The target was a bacterial protein containing a dinitrogenase iron-molybdenum cofactor biosynthesis domain. Its site was a mostly helical surface, with small and aliphatic side chains bordered by polar and charged ones.

Target sequence: MKVAVSSQGKTLESHVDTRFGRAQFFIIVDTETMDYKVVDNLAVAQSSGAGTRAAQTLLDEGIEALISSNVGPNAMEVFKAAEIPVYKAVDKDVKTNIELLKKGELEKITEATNHGHHHHW

The starting design was a 74-residue minibinder: SFEGMEVKPYFYPRRGRARAFALIFLKESGNLLAIVRTKLQKNEKSAEKRLERILEELEGEIKPDSNEFEEIIR

On the target, one helical stretch supplied Thr52, Arg53, Gln56, Leu59 and Asp60. Another supplied Asn74, Glu77, Val78, Ala81 and Ala82, with Glu83 in the loop just beyond. The binder met them mainly with its strands. All structures and binding outcomes here were predicted by computation, not measured. Each round made one or two swaps in the parent, meaning the best design up to that point.

Round 1 swapped binder Glu71 to Ile in the fourth strand, where the glutamate had sat close to the like charge of target Glu77. In the prediction, this boosted binding greatly, and the variant became the parent. Ile71 packed against Glu77, and the pose shifted so that target Arg53 gained a salt bridge with binder Glu6 and a contact with binder Phe25. Trading charge repulsion for packing probably drove the gain.

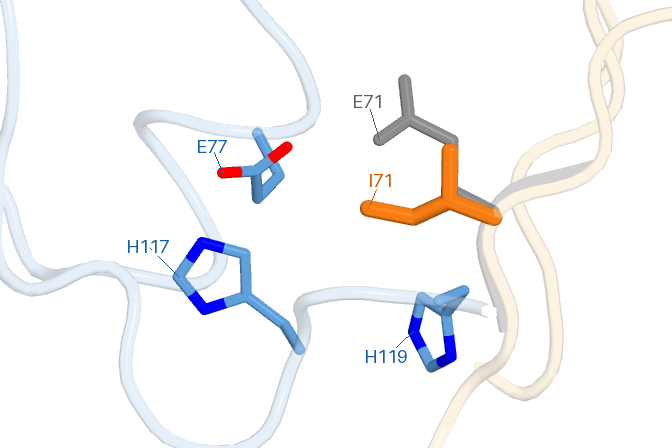
Binder Glu71 to Ile near target Glu77, His117 and His119, with the old binder laid onto the new pose, the old side chain gray, the new one orange and target residues blue. These views use one predicted model apiece and draw its polar contacts as dashes; some don't hold up in repeat predictions, and the text doesn't count them.

Round 2 paired Glu6 to Val with Tyr12 to Phe in the binder's first strand. Glu6 had bridged to target Arg53, while Tyr12 had touched target Ala82 and Glu83 and hydrogen-bonded to Glu83 and the Ala81 backbone. With both swaps in place, predicted binding was far weaker than for the parent, which was kept. Val6 had no steady contact, Phe12 retained only Ala82, and the pose moved. Losing polar links at both ends of the site plausibly hurt, though this round alone could not divide the blame.

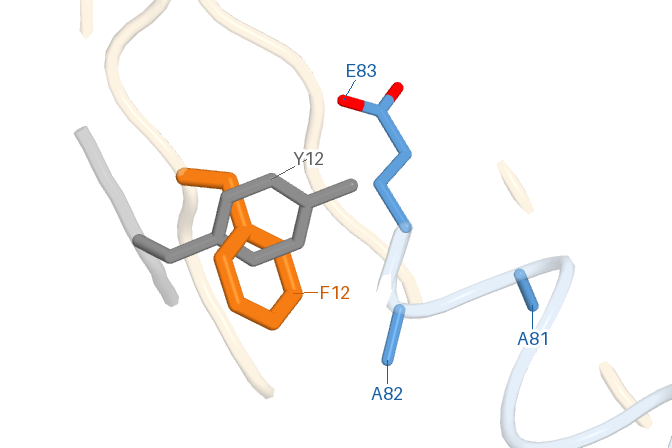
Binder Tyr12 to Phe beside target Ala81, Ala82 and Glu83.

Round 3 changed binder Leu23 to Ser in the second strand, where the leucine had rested against target Gln56 and Val78. After this swap, the binder was expected to bind far more loosely, and it was set aside. No reliable pose emerged. Serine is small and polar, so it presumably could not replace leucine's nonpolar packing in the middle of the site.

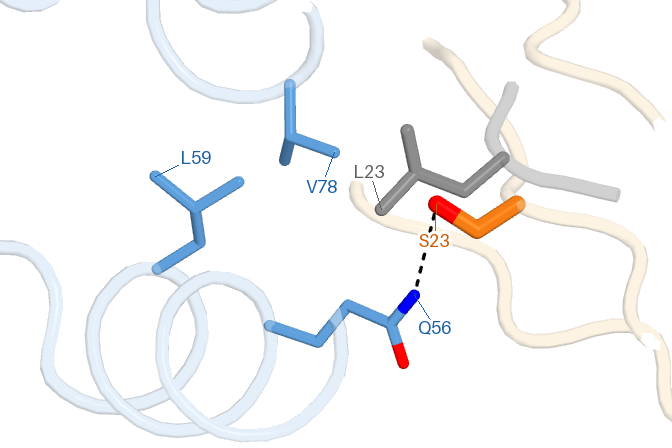
Binder Leu23 to Ser with target Gln56, Leu59 and Val78.

Round 4 tried binder Tyr12 to Phe alone, removing the hydroxyl from a residue that had hydrogen-bonded to target Ala81 and Glu83. Bearing this swap, the binder was predicted to bind less strongly, so the parent stayed. The ring still touched target Ala82, but the hydrogen bonds vanished, as did binder Arg14's packing against Glu83. The hydroxyl seemed useful in this parent, and the larger drop in round 2 suggested that Glu6 to Val had carried its own cost.

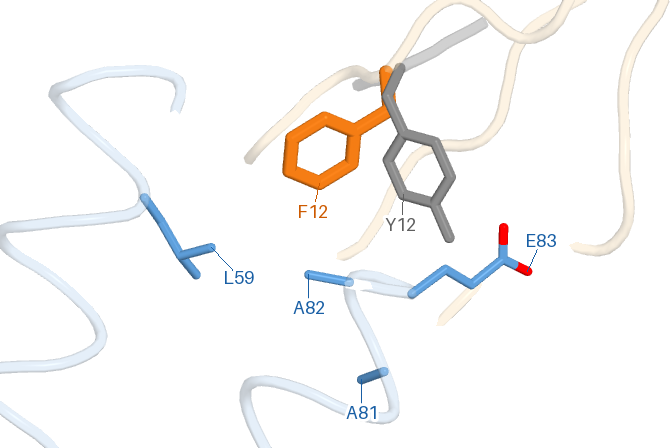
Binder Tyr12 to Phe with target Leu59, Ala81, Ala82 and Glu83.

Round 5 swapped binder Ile72 to Asn, at a fourth-strand position that had leaned on target Trp121. By the computation, this compromised binding, and the swap was dropped. Asn72 made no lasting target contact, and binder Leu23 lost touch with target Gln56. A polar amide was probably a poorer partner for the tryptophan ring.

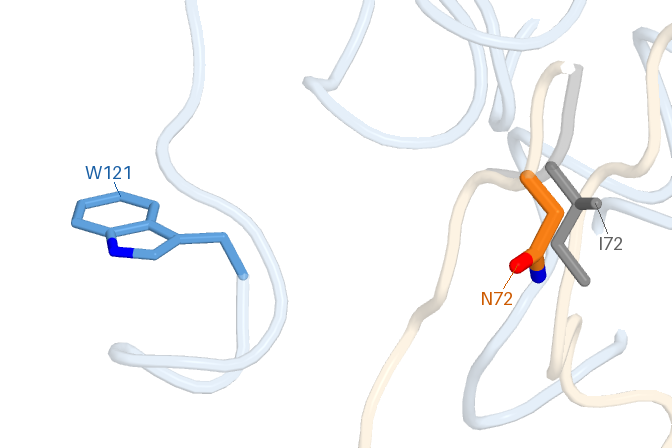
Binder Ile72 to Asn next to target Trp121.

Round 6 changed binder Arg19 to Phe in the second strand. The arginine had packed against target Glu83 and formed a salt bridge with it. With phenylalanine in place, modelled binding was stronger, and this became the parent. The ring covered target Ala81, Ala82 and Glu83, while binder Arg15 took up a salt bridge to Glu83 and binder Arg14 hydrogen-bonded to the Ala82 backbone. The design apparently gained nonpolar coverage while a neighbour took over the charge pairing.

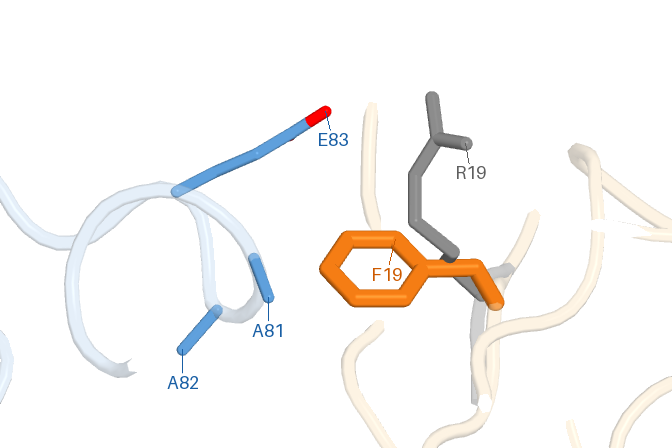
Binder Arg19 to Phe with target Ala81, Ala82 and Glu83.

Round 7 swapped Phe69 to Tyr in a binder loop that had contacted target Asn74 and Glu77. After the swap, the predicted hold was looser, and the parent was retained. Tyr69 kept both contacts and also reached target His118, so the contacts did not explain the loss. The hydroxyl may have been awkward to accommodate without a hydrogen-bond partner.

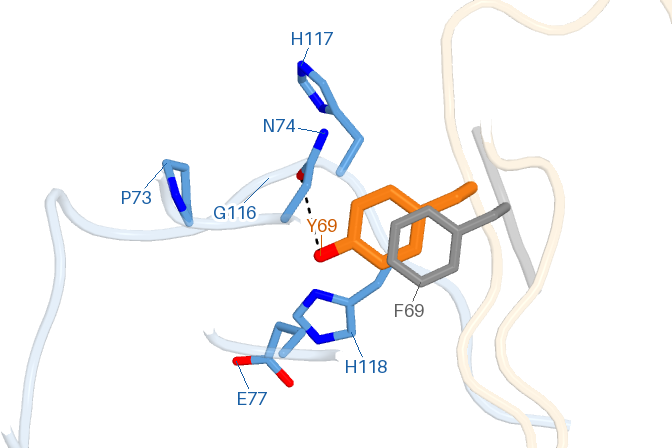
Binder Phe69 to Tyr among target residues including Asn74, Glu77 and His118.

Round 8 changed binder Tyr10 to Leu in the first strand. The tyrosine had lain against target Leu59 and Asp60 and hydrogen-bonded to the latter. Carrying leucine, the binder was computed to bind much less strongly, and the swap was discarded. Leu10 touched both residues but could not make the hydrogen bond, and binder Arg15 and Arg37 lost contacts with target Glu83 and Ala81, respectively. The position probably needed tyrosine's reach and polar tip as well as its packing.

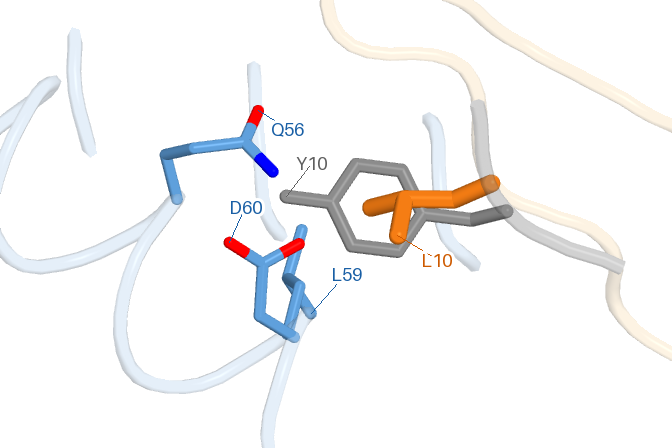
Binder Tyr10 to Leu beside target Gln56, Leu59 and Asp60.

Round 9 swapped binder Leu23 to Arg, replacing the side chain that sat on target Gln56 and Val78. Per the prediction, binding suffered badly, and the parent stood. The variant could not be placed on the target with confidence. A long, charged side chain presumably fitted this partly nonpolar spot as poorly as serine had.

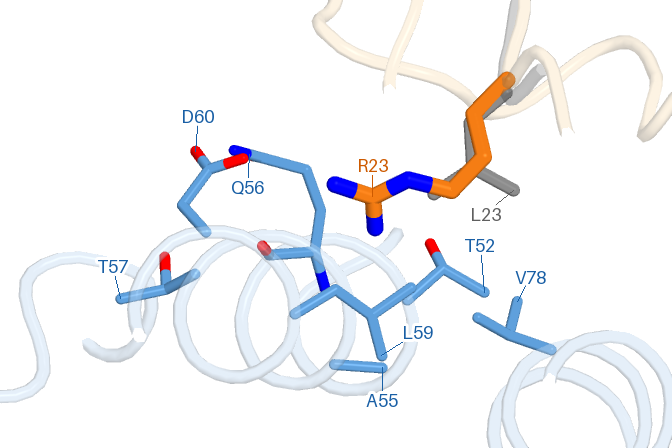
Binder Leu23 to Arg, laid onto the earlier design's pose, near target residues including Gln56, Leu59 and Val78.

Round 10 changed binder Arg37 to Met in the third strand, where arginine had touched target Ala81 and formed a salt bridge with Glu83. With methionine there, expected binding was far weaker than for the parent, which carried on. There was no trustworthy pose to inspect. Methionine keeps much of the aliphatic length but has no charge, which suggested that arginine's charged end mattered.

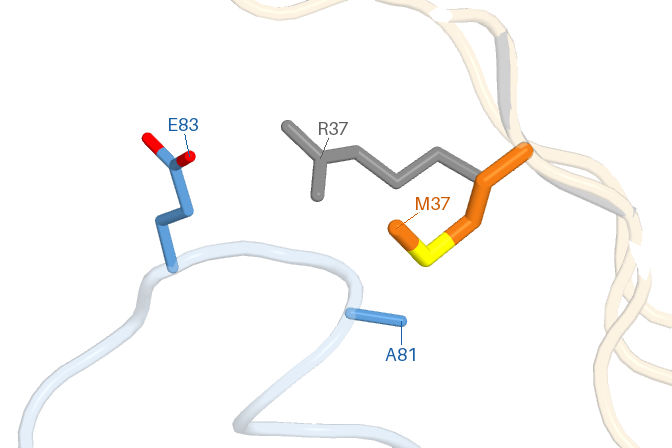
Binder Arg37 to Met, laid onto the earlier design's pose, with target Ala81 and Glu83.

Round 11 swapped binder Phe21 to Ile in the second strand, where the ring had contacted target Leu59 and Ala82. After this swap, the binder was predicted to bind much more tightly and became the parent. Ile21 settled on target Ala81 and Ala82. Binder Tyr10 gained a hydrogen bond to target Gln56, and binder Arg37 packed against target Glu83, although binder Arg15 lost its salt bridge. The smaller, strand-friendly side chain may have let the sheet seat better against the helices.

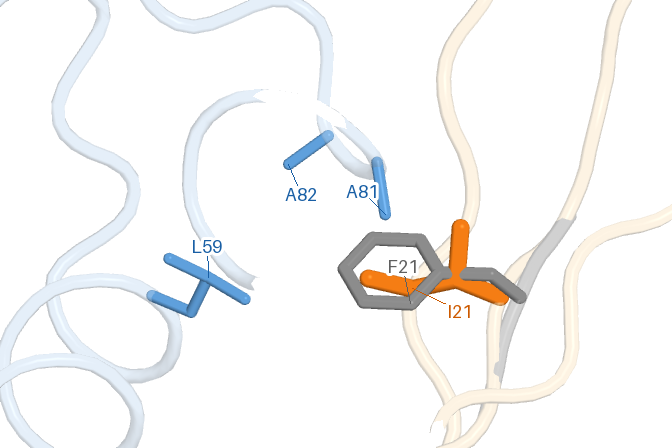
Binder Phe21 to Ile with target Leu59, Ala81 and Ala82.

Round 12 changed Leu40 to Tyr at a binder loop position with no steady target contact. Bearing tyrosine, the binder had about the same modelled affinity, and the swap was not carried forward. Tyr40 did hydrogen-bond to target Glu83. That glutamate already had partners, so another may have added little.

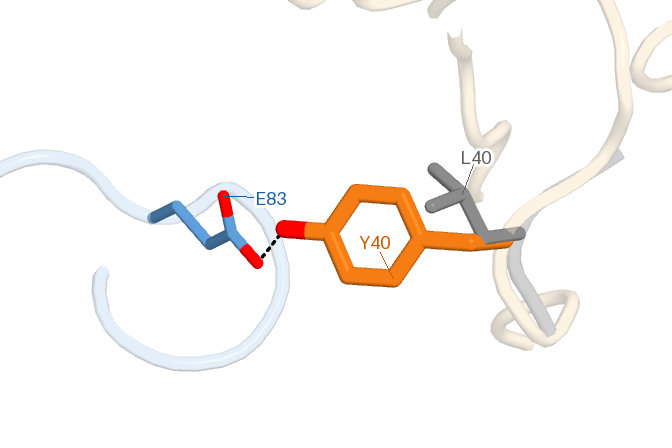
Binder Leu40 to Tyr near target Glu83.

Round 13 tried binder Leu23 to Val, again at the contact with target Gln56 and Val78. The computation pointed to weakened binding, so leucine stayed. Valine only grazed those residues, and binder Glu6, Lys8 and Asn31 lost their respective contacts with target Arg53, Gln56 and Ser48. Staying nonpolar cost less than serine or arginine had, but leucine's extra length seemed to matter too.

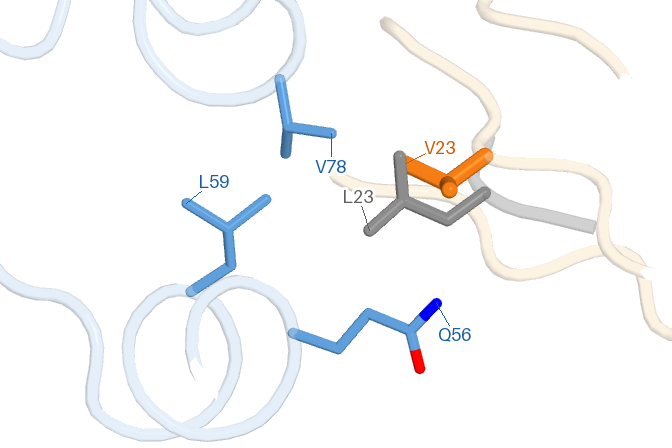
Binder Leu23 to Val with target Gln56, Leu59 and Val78.

Round 14 combined Tyr12 to Phe with Pro13 to Lys in the binder's first strand. By then Tyr12 touched only target Ala82, and Pro13 had no regular partner. With both in place, predicted binding was about the same as for the parent, and neither was adopted. Phe12 kept the Ala82 contact, and Lys13 made no steady one. Unlike in round 4, the tyrosine had no target hydrogen bonds to lose, which could explain the tolerance, though compensation by Lys13 remained possible.

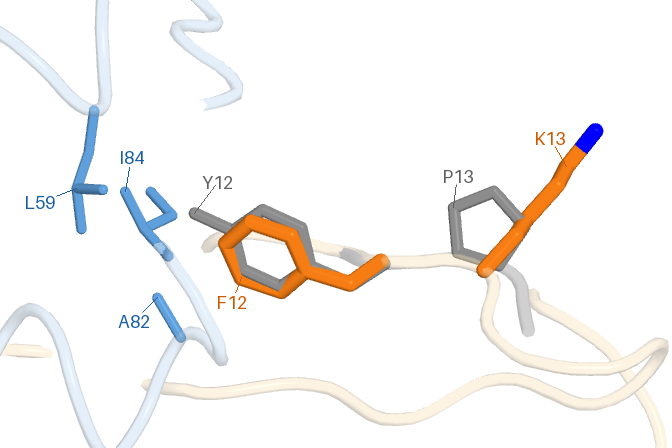
Binder Tyr12 to Phe and Pro13 to Lys with target Leu59, Ala82 and Ile84.

Round 15 paired binder Phe19 to Gly with Arg37 to Lys. Phe19 had covered target Ala82 and Glu83, while Arg37 had packed against target Ala81 and Glu83, hydrogen-bonding to the former's backbone and pairing with the latter's charge. After both swaps, the binder was expected to bind far more loosely, and the parent remained. Lys37 preserved everything but the Glu83 packing, whereas Gly19 lost contact. Removing the ring, and putting flexible glycine in a strand, looked the likelier cause, but neither swap was tested alone.

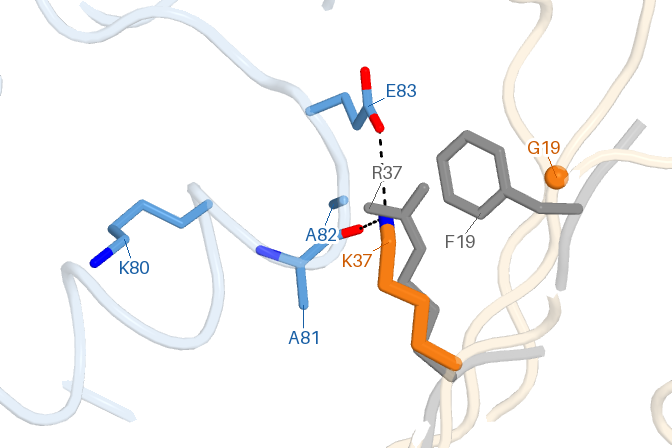
Binder Arg37 to Lys and Phe19 to Gly with target Lys80, Ala81, Ala82 and Glu83.

Round 16 swapped binder Phe19 to Pro, replacing the same ring over target Ala82 and Glu83. Bearing proline, the binder was predicted to bind much less strongly and was not kept. Pro19 touched only Glu83 and the pose shifted, breaking binder Tyr10's hydrogen bond to target Gln56 and binder Arg14's salt bridge to Glu83. Proline lacks a backbone NH, so it probably disturbed the strand as well as covering less surface.

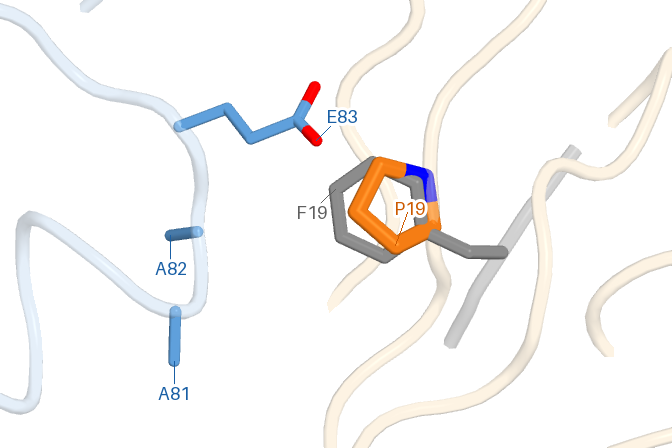
Binder Phe19 to Pro beside target Ala81, Ala82 and Glu83.

Round 17 combined binder Phe11 to Thr with Phe69 to Leu. Phe11, in the first strand, had made no steady target contact, while Phe69 had rested on target Asn74 and Glu77. Per the prediction, the pair improved binding and was carried forward. Thr11 still had no steady partner, Leu69 kept both contacts, and binder Lys8 lost a salt bridge to target Asp60. These contacts did not explain the gain, and neither swap could be credited alone.

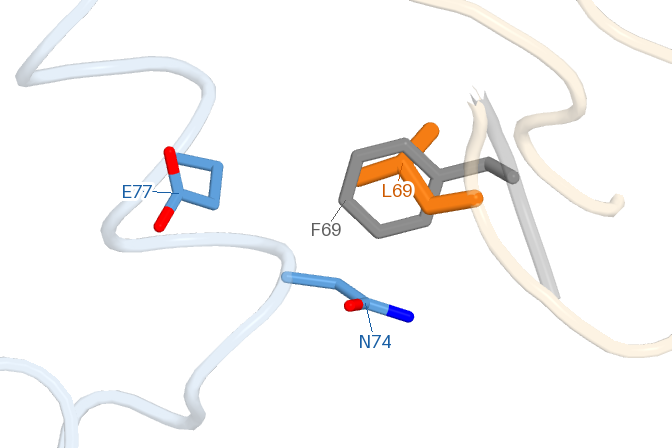
Binder Phe69 to Leu near target Asn74 and Glu77, with the old binder laid onto the new pose.

That variant was the best overall, with predicted binding far better than the start and a confidently modelled interface. It carried Glu71 to Ile, Arg19 to Phe, Phe21 to Ile, Phe11 to Thr and Phe69 to Leu.

Final sequence: SFEGMEVKPYTYPRRGRAFAIALIFLKESGNLLAIVRTKLQKNEKSAEKRLERILEELEGEIKPDSNELEIIIR

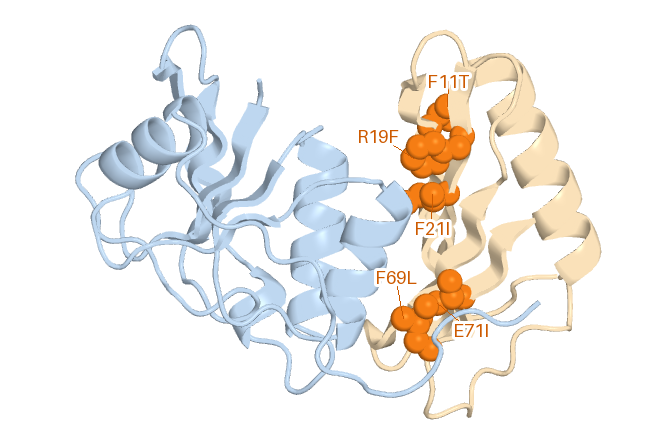
The final complex, with the target pale blue, the binder pale orange and side chains that differ from the start as orange spheres.

Taken together, the predictions favored a nonpolar second strand with carefully sized side chains: Phe19 over target Ala82 and Glu83, Ile21 on target Ala81 and Ala82, and Leu23 reaching target Gln56 and Val78. Binder Phe25, Leu32 and Ile35 extended that surface but were never varied. Beside target Glu77, they favored nonpolar residues at binder positions 69 and 71, and they preferred isoleucine to asparagine at 72.

Around that core, the models favored polar partners: binder Tyr10 for target Gln56 and Asp60, binder Arg37 for target Glu83, and probably binder Glu6 for target Arg53. They disfavored an acid next to target Glu77, a shorter, polar or charged residue at binder position 23, a bulky ring at 21, tyrosine at 69, and proline or probably glycine at 19.